# Fitting a Nanobody to a DUF3024 Protein

The surface our nanobody covers runs from a helix bearing aromatic and charged side chains, through a proline-rich loop, to a hydrophobic patch, with a second helix alongside. It belongs to a DUF3024 domain-containing protein from Saprospirales.

Target: MKSKDIQKGTTPEQAHELLYKYHEFIRPPEEIRNKLDIGYSFDGRYIEFFEIRPDWTDKTIIRHHPYAKIRYVKAHGVWRLFWRRASGKWETYKPFPESSDLGDLLEVIDEDSYGCFKG

Starting nanobody: QVQLQESGGGLVQPGGSLRLSCAASGRLGGPNWMSWFRQAPGKEREFVAVALWSGDNTFYADSVQGRFTVSRDDAKNTVYLQMNSLKPEDTAVYYCAIEVRLPGYSKSYYWGQGTQVTVSA

Predicted starting complex, target first:
Amino acid sequence: MKSKDIQKGTTPEQAHELLYKYHEFIRPPEEIRNKLDIGYSFDGRYIEFFEIRPDWTDKTIIRHHPYAKIRYVKAHGVWRLFWRRASGKWETYKPFPESSDLGDLLEVIDEDSYGCFKG
Amino acid sequence: QVQLQESGGGLVQPGGSLRLSCAASGRLGGPNWMSWFRQAPGKEREFVAVALWSGDNTFYADSVQGRFTVSRDDAKNTVYLQMNSLKPEDTAVYYCAIEVRLPGYSKSYYWGQGTQVTVSA
Repeated sequence: MKSKDIQKGTTPEQAHELLYKYHEFIRPPEEIRNKLDIGYSFDGRYIEFFEIRPDWTDKTIIRHHPYAKIRYVKAHGVWRLFWRRASGKWETYKPFPESSDLGDLLEVIDEDSYGCFKG
Repeated sequence: QVQLQESGGGLVQPGGSLRLSCAASGRLGGPNWMSWFRQAPGKEREFVAVALWSGDNTFYADSVQGRFTVSRDDAKNTVYLQMNSLKPEDTAVYYCAIEVRLPGYSKSYYWGQGTQVTVSA
């Protein structure tokens, strides 16, 4: 039995701590965060990951560049993974579209086998 | 298990160039970032440059931007630091460091023993 009594995958409540640890794991070295950082948001249903960079023409403007979105579907107890097309539209990540275990989707994002998330 | 070996340090005149190399022995076990740091006598170790896991994403300390270039050869597990227009202020022991991403959100850190760079007339 797992230490957190997880019976059927990752719940939104459990996702908060997982995302905190994951974010600490993926952030670039502190020394370059003024030039590139990674952020995320989570509202209980939607997780969005984004790169944080100064605008290349006006360094006083900080840009967020979303690259992955994950939605919790409560009715089915699953998380669904989306990637951002060049048009700016979100599309289901067909190679691995969902999992009840949020960690599976975070691993898929990190592997980025088809260059869909961080090119 | 993994050992880092720096080479390429030495004595050079101001305005000169040096190329440092750092080769990792063994398998790194995952995606990794390869960095250079330096420590001058009586000063704290400071960041110089990093090559993120793709060689196209490089970042530099302001003091070396435009003069130093970091690159990597993934087939050889080697990171390089091309140092041009060297100044006496660049005199330091240069260390390579590799941060490896491992399963379970863990990381391994490897540091070399350092190579001396001296810029003196």

Numbering is sequential along each chain rather than by an antibody scheme. All structures and outcomes here are computed, and none has been tested experimentally. Each round mutates the baseline, the best nanobody so far, and its mutations are kept only if the variant becomes the new baseline.

## Round 1

Q: Binder L52 touches target I32, R101 touches target F25 and I26, and Y105 lies against target L18, K21, Y22 and F25. Do L52F, R101A and Y105M improve predicted binding?

A: No, they make it far worse. No reliable pose emerges, so contacts cannot tell us why.

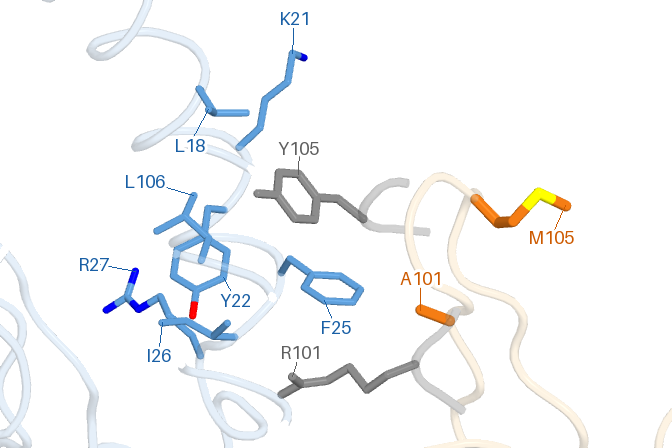
Y105M and R101A are overlaid on the earlier pose near target Y22 and F25, with old side chains gray, new ones orange and target residues blue. In every panel, a dashed line is a polar contact in that particular model; only those that persist from model to model count as bonds in the text.

## Round 2

Q: Binder F59 covers target I32, K35 and L36, while R101 and Y105 share target F25. Are F59R, R101W and Y105I predicted to strengthen or weaken binding?

A: To weaken it greatly. The pose is uncertain, perhaps because two contact patches change at once.

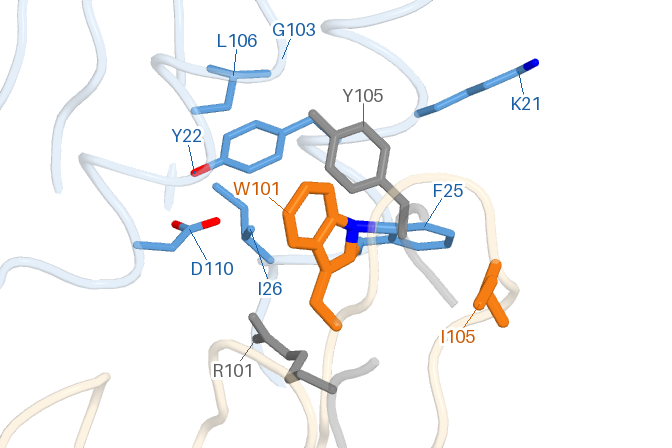
R101W and Y105I near target Y22, F25 and D110.

## Round 3

Q: Binder W53 grazes target D110, while F59 and R101 rest on target I32 and F25, respectively. Which way, if any, would W53H, F59I and R101V move predicted binding?

A: Sharply downward, with no dependable pose to explain the drop.

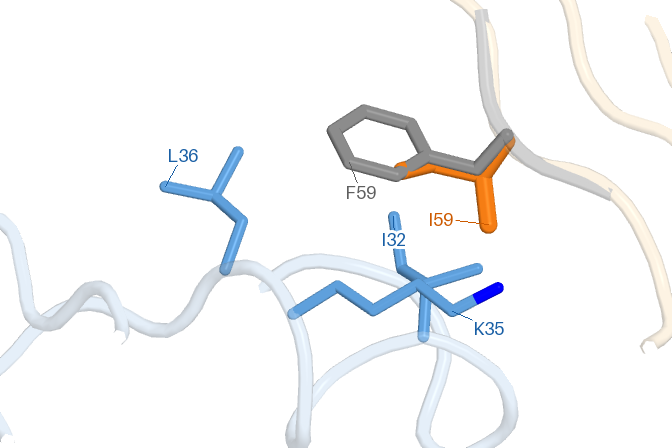
F59I overlaid on the earlier pose beside target I32, K35 and L36.

## Round 4

Q: Binder Y105 lies on the target's aromatic helix, and S106 brushes target F25. Do Y105W and S106Y improve predicted binding?

A: No, they are roughly neutral. W105 additionally reaches target L106 and E107, while Y106 only skims the surface. Extra contact need not bring a gain.

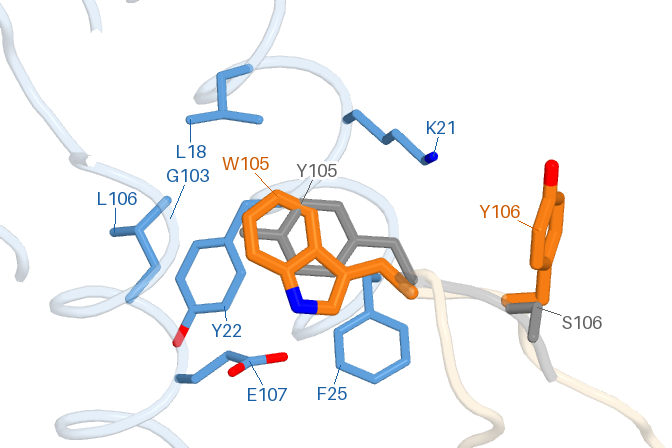
Y105W and S106Y with target K21, F25 and L106.

## Round 5

Q: Binder W53 grazes target D110, and R101 meets target F25 and I26. Are W53T and R101W expected to strengthen or weaken binding?

A: To weaken it. The pose is unreliable even with binder F59 and Y105 intact, suggesting that R101, W53 or both matter.

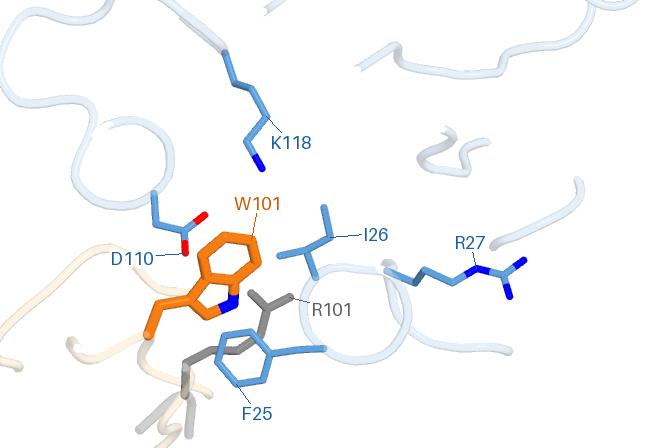
R101W near target F25, I26 and D110.

## Round 6

Q: Binder N32 has no steady contact, Y105 lies on the aromatic helix, and S106 brushes target F25. Where would N32R, Y105F and S106T take predicted binding?

A: Upward, and all three enter the baseline. F105 trades target K21 for L106 and E107, R32 finds no steady partner here, and T106 still brushes target F25. Shedding the hydroxyl may let the ring settle between the helices, though no mutation is isolated.

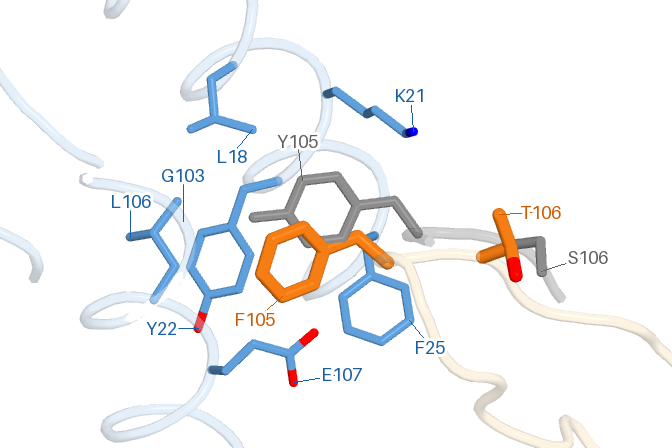
Y105F and S106T with target Y22, F25 and L106.

## Round 7

Q: Binder L52 and F59 share target I32, and F105 spans both target helices. Do L52P, F59I and F105L improve modelled binding?

A: No, they worsen it. P52 and I59 lose target I32, and L105 keeps only target Y22 and F25. The smaller side chains probably lack reach.

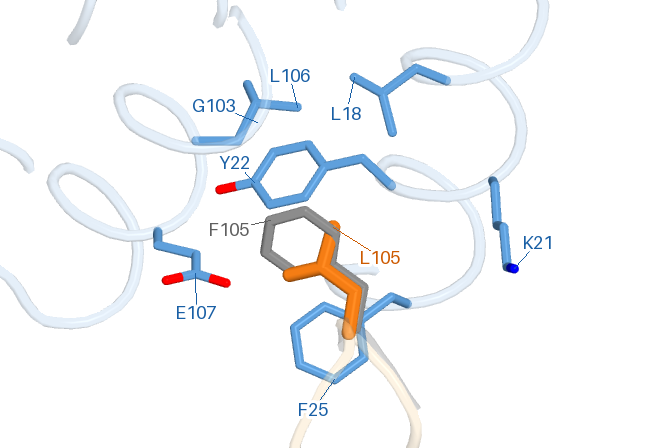
F105L with target L18, Y22, F25 and L106.

## Round 8

Q: Binder G104 hydrogen-bonds through its backbone to target K21, F59 covers the target's I32 patch, and F105 spans the helices. Are F59I, G104Y and F105Y predicted to strengthen or weaken binding?

A: To weaken it greatly. The pose shifts: Y104 loses the hydrogen bond, I59 loses target I32, and Y105 loses target L106 and E107. Glycine may permit a loop shape that tyrosine resists.

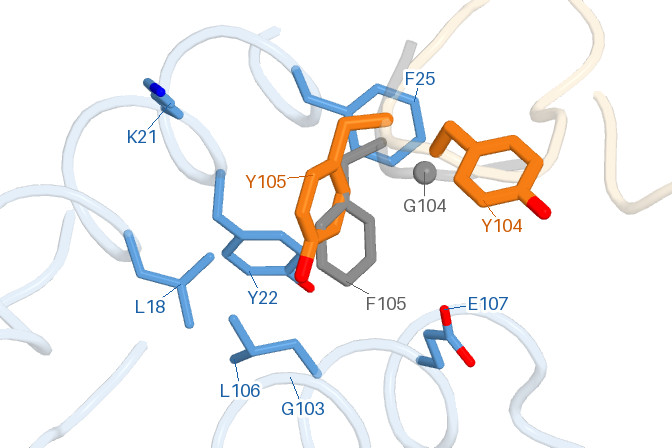
F105Y and G104Y near target K21, Y22 and F25.

## Round 9

Q: Binder E99 grazes target F25, which R101 and F105 press against, and R101 now forms a salt bridge with target D110. Which way, if any, would E99D, R101S and F105Y move computed binding?

A: Steeply downward, leaving no trustworthy pose. Serine cannot supply that salt bridge, which may contribute.

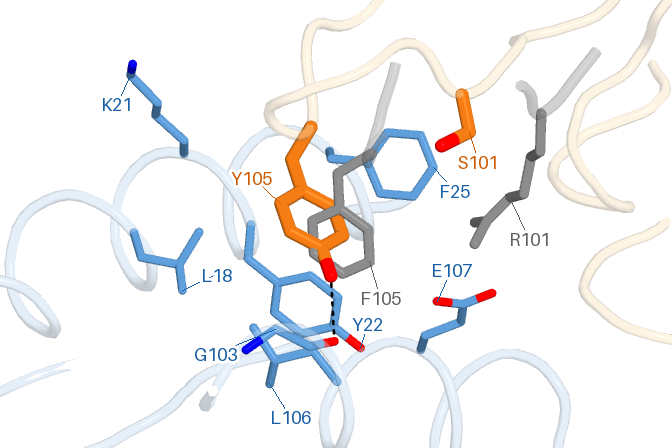
F105Y and R101S with target Y22, F25 and L106.

## Round 10

Q: Binder W33 rests on target R27, P28 and P29, F59 covers the target's I32 patch, and L102 brushes target F25. Do W33I, F59M and L102M improve predicted binding?

A: No, it worsens. I33 loses target R27, M59 loses target I32, and binder Y60 loses its backbone hydrogen bond to target K35. Hydrophobicity alone seems a poor substitute for broad rings.

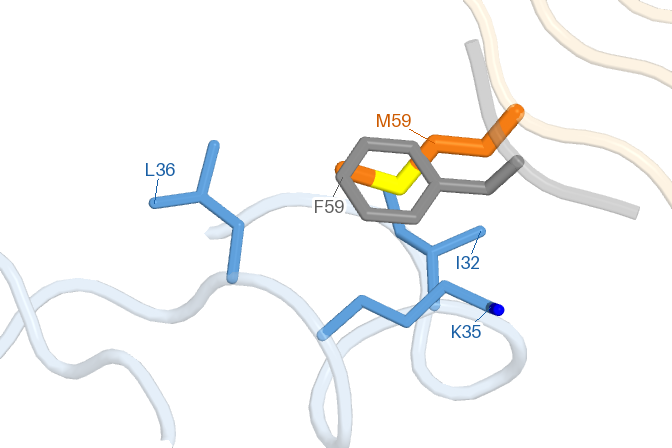
F59M beside target I32, K35 and L36.

## Round 11

Q: Binder F59 covers the target's I32 patch, F105 spans the helices, and T106 skims target F25. Are F59D, F105W and T106V expected to strengthen or weaken binding?

A: To weaken it severely. The pose shifts, and D59 leaves the patch for a salt bridge with target R53. That charge pair apparently cannot repay the lost packing.

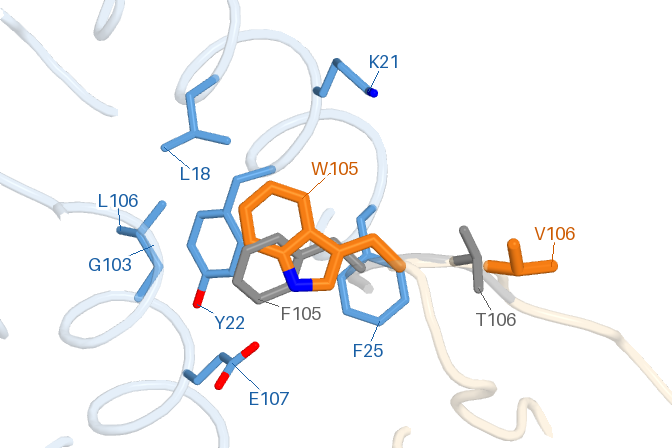
F105W and T106V with target K21, Y22 and F25.

## Round 12

Q: Binder W33, F59 and F105 hold the target's proline loop, I32 patch and helices, respectively. Where would W33Q, F59L and F105R take predicted binding?

A: Far downward, with no credible pose. Removing three rings probably strips away too much nonpolar contact.

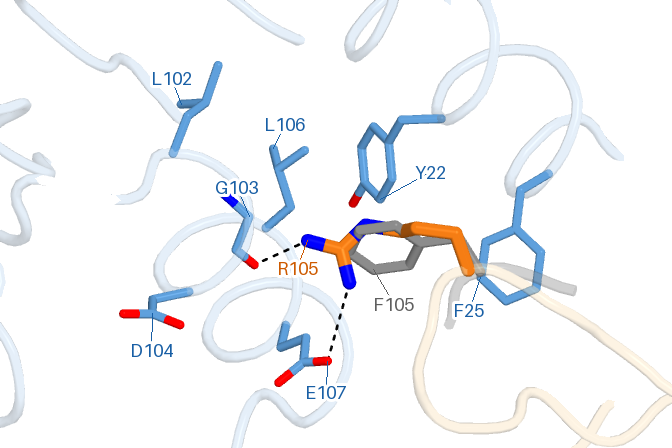
F105R near target Y22, F25 and E107.

## Round 13

Q: Binder L52 touches target I32, L102 brushes target F25, and F105 spans the helices. Do L52V, L102I and F105L improve modelled binding?

A: No, they make it far worse. These mutations look conservative, yet the pose becomes uncertain and the cause stays unresolved.

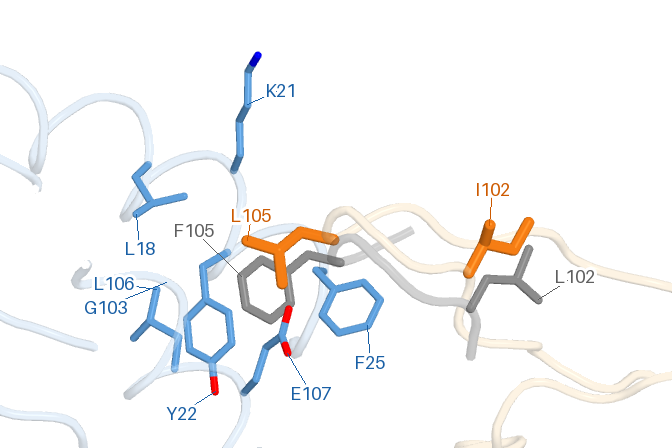
F105L and L102I with target Y22, F25 and L106.

## Round 14

Q: Binder W53 now grazes target K118, while F59 and F105 occupy the target's I32 patch and helices. Are W53F, F59L and F105M predicted to strengthen or weaken binding?

A: To weaken it greatly. F53 has no steady contact, L59 loses target I32, and M105 retains only target Y22 and F25. Again, aliphatic chains seem to underfill the sites that rings occupied.

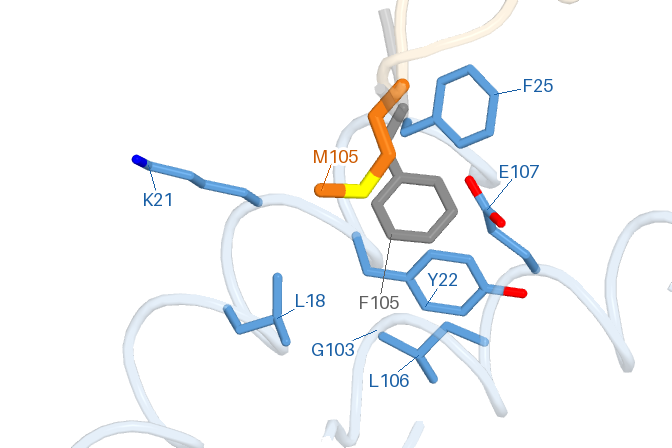
F105M with target L18, Y22, F25 and L106.

## Round 15

Q: Binder L28, M34 and T58 make no steady target contact. In what direction, if any, would L28T, M34V and T58I move predicted binding?

A: Upward, giving a new baseline. The new residues make no steady contact either. Elsewhere, binder N57 gains a hydrogen bond to target R53, W33 trades target R27 for I32, and L52 leaves target I32. The loops may be repositioned, but contacts do not directly explain the gain.

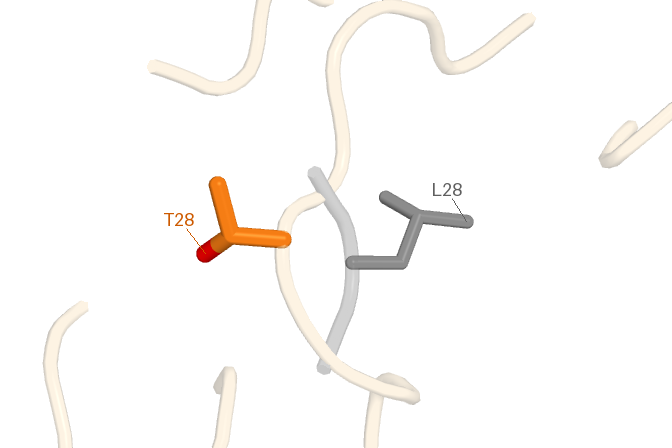
L28T, with the old binder overlaid on the new pose and no target residue near enough to draw.

## Round 16

Q: Binder P31 has no steady contact, and T106 lightly touches target K21 and F25. Do P31I and T106E improve predicted binding?

A: Yes, and both join the baseline. E106 lies against target K21 and forms a salt bridge with it. This pairing is the likelier cause, although I31, without steady contact, could act through loop shape.

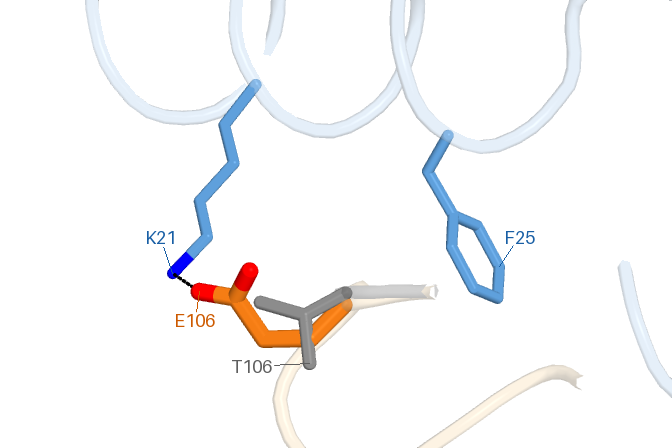
T106E beside target K21 and F25.

## Round 17

Q: Binder N57 hydrogen-bonds to target R53, R101 pairs with target D110, and K107 hydrogen-bonds to the backbone of target E24. Are N57G, R101F and K107G expected to strengthen or weaken binding?

A: To weaken it drastically. The pose is unreliable, plausibly because no replacement can make those polar links.

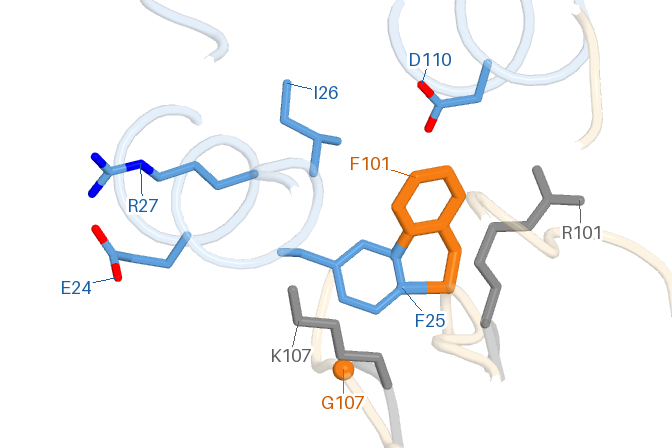
R101F and K107G near target E24, F25 and D110.

## Round 18

Q: Binder V50 touches target I32, and F105 spans the helices. Which way, if any, would V50I and F105L move computed binding?

A: Downward. I50 adds target P29, but L105 loses target L18, L106 and E107 while gaining K21. Binder G104 and E106 lose their polar links to that lysine, so the ring may help position its neighbors.

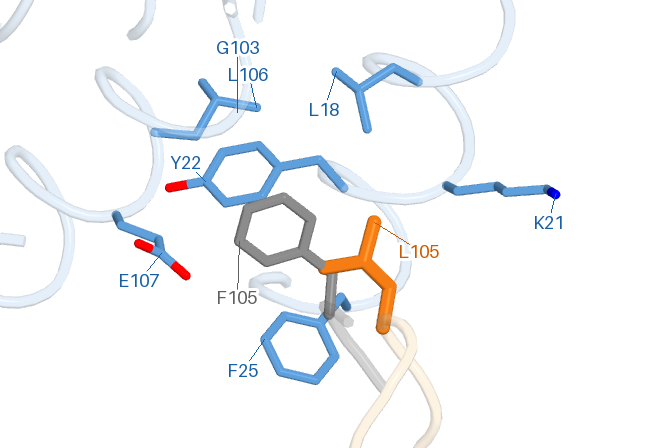
F105L with target K21, Y22 and F25.

## Round 19

Q: Binder L52 now lacks steady contact, and N57 hydrogen-bonds to target R53. Do L52D and N57E improve predicted binding?

A: No, they are roughly neutral, and the baseline stands. E57 forms a salt bridge with target R53, while D52 has no steady partner. The cost of pulling charges out of water may cancel any benefit.

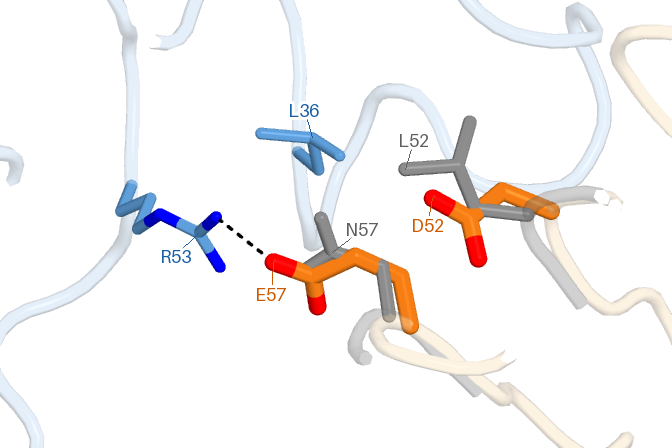
N57E and L52D near target L36 and R53.

## What this target wants

The best design combines rounds 6, 15 and 16: L28T, P31I, N32R, M34V, T58I, Y105F and, by way of threonine, S106E. It is predicted to bind far better than the starting nanobody, with a confidently modelled interface.

Final nanobody: QVQLQESGGGLVQPGGSLRLSCAASGRTGGIRWVSWFRQAPGKEREFVAVALWSGDNIFYADSVQGRFTVSRDDAKNTVYLQMNSLKPEDTAVYYCAIEVRLPGFEKSYYWGQGTQVTVSA

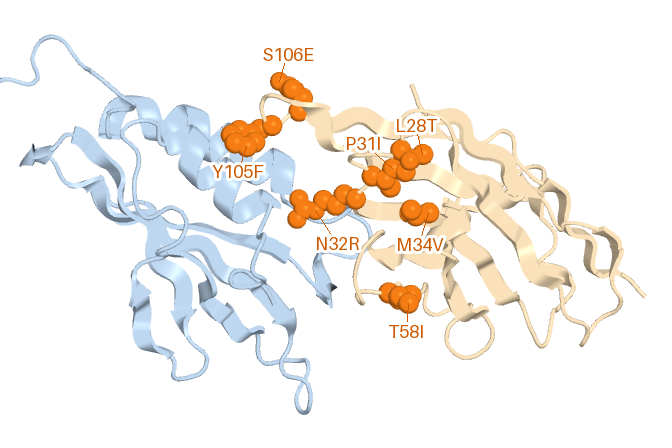
The final complex, with the target pale blue, the binder pale orange and side chains that differ from the start as orange spheres.

The predictions favor three aromatic anchors. Binder F105 sits among target L18, Y22, F25, L106 and E107. Binder F59 covers target I32, K35 and L36, and W33 lies on target P28, P29 and I32. Binder F47 and V50 add further packing around target I32.

Around these anchors, they favor complementary polar groups: binder R101 for target D110, E106 and the G104 backbone for target K21, K107 for the backbone of target E24, and a hydrogen-bond acceptor at 57 for target R53. In the final model binder R32 also pairs with target D110, though it sits near the like charge of target K118.

The predictions argue against nonaromatic residues at binder position 105 and against replacing F59 or R101. Every such variant fares worse, although each carries other mutations too. They also suggest that a new salt bridge is most useful when it leaves the hydrophobic packing intact, and that loop positions outside the contact surface are worth exploring.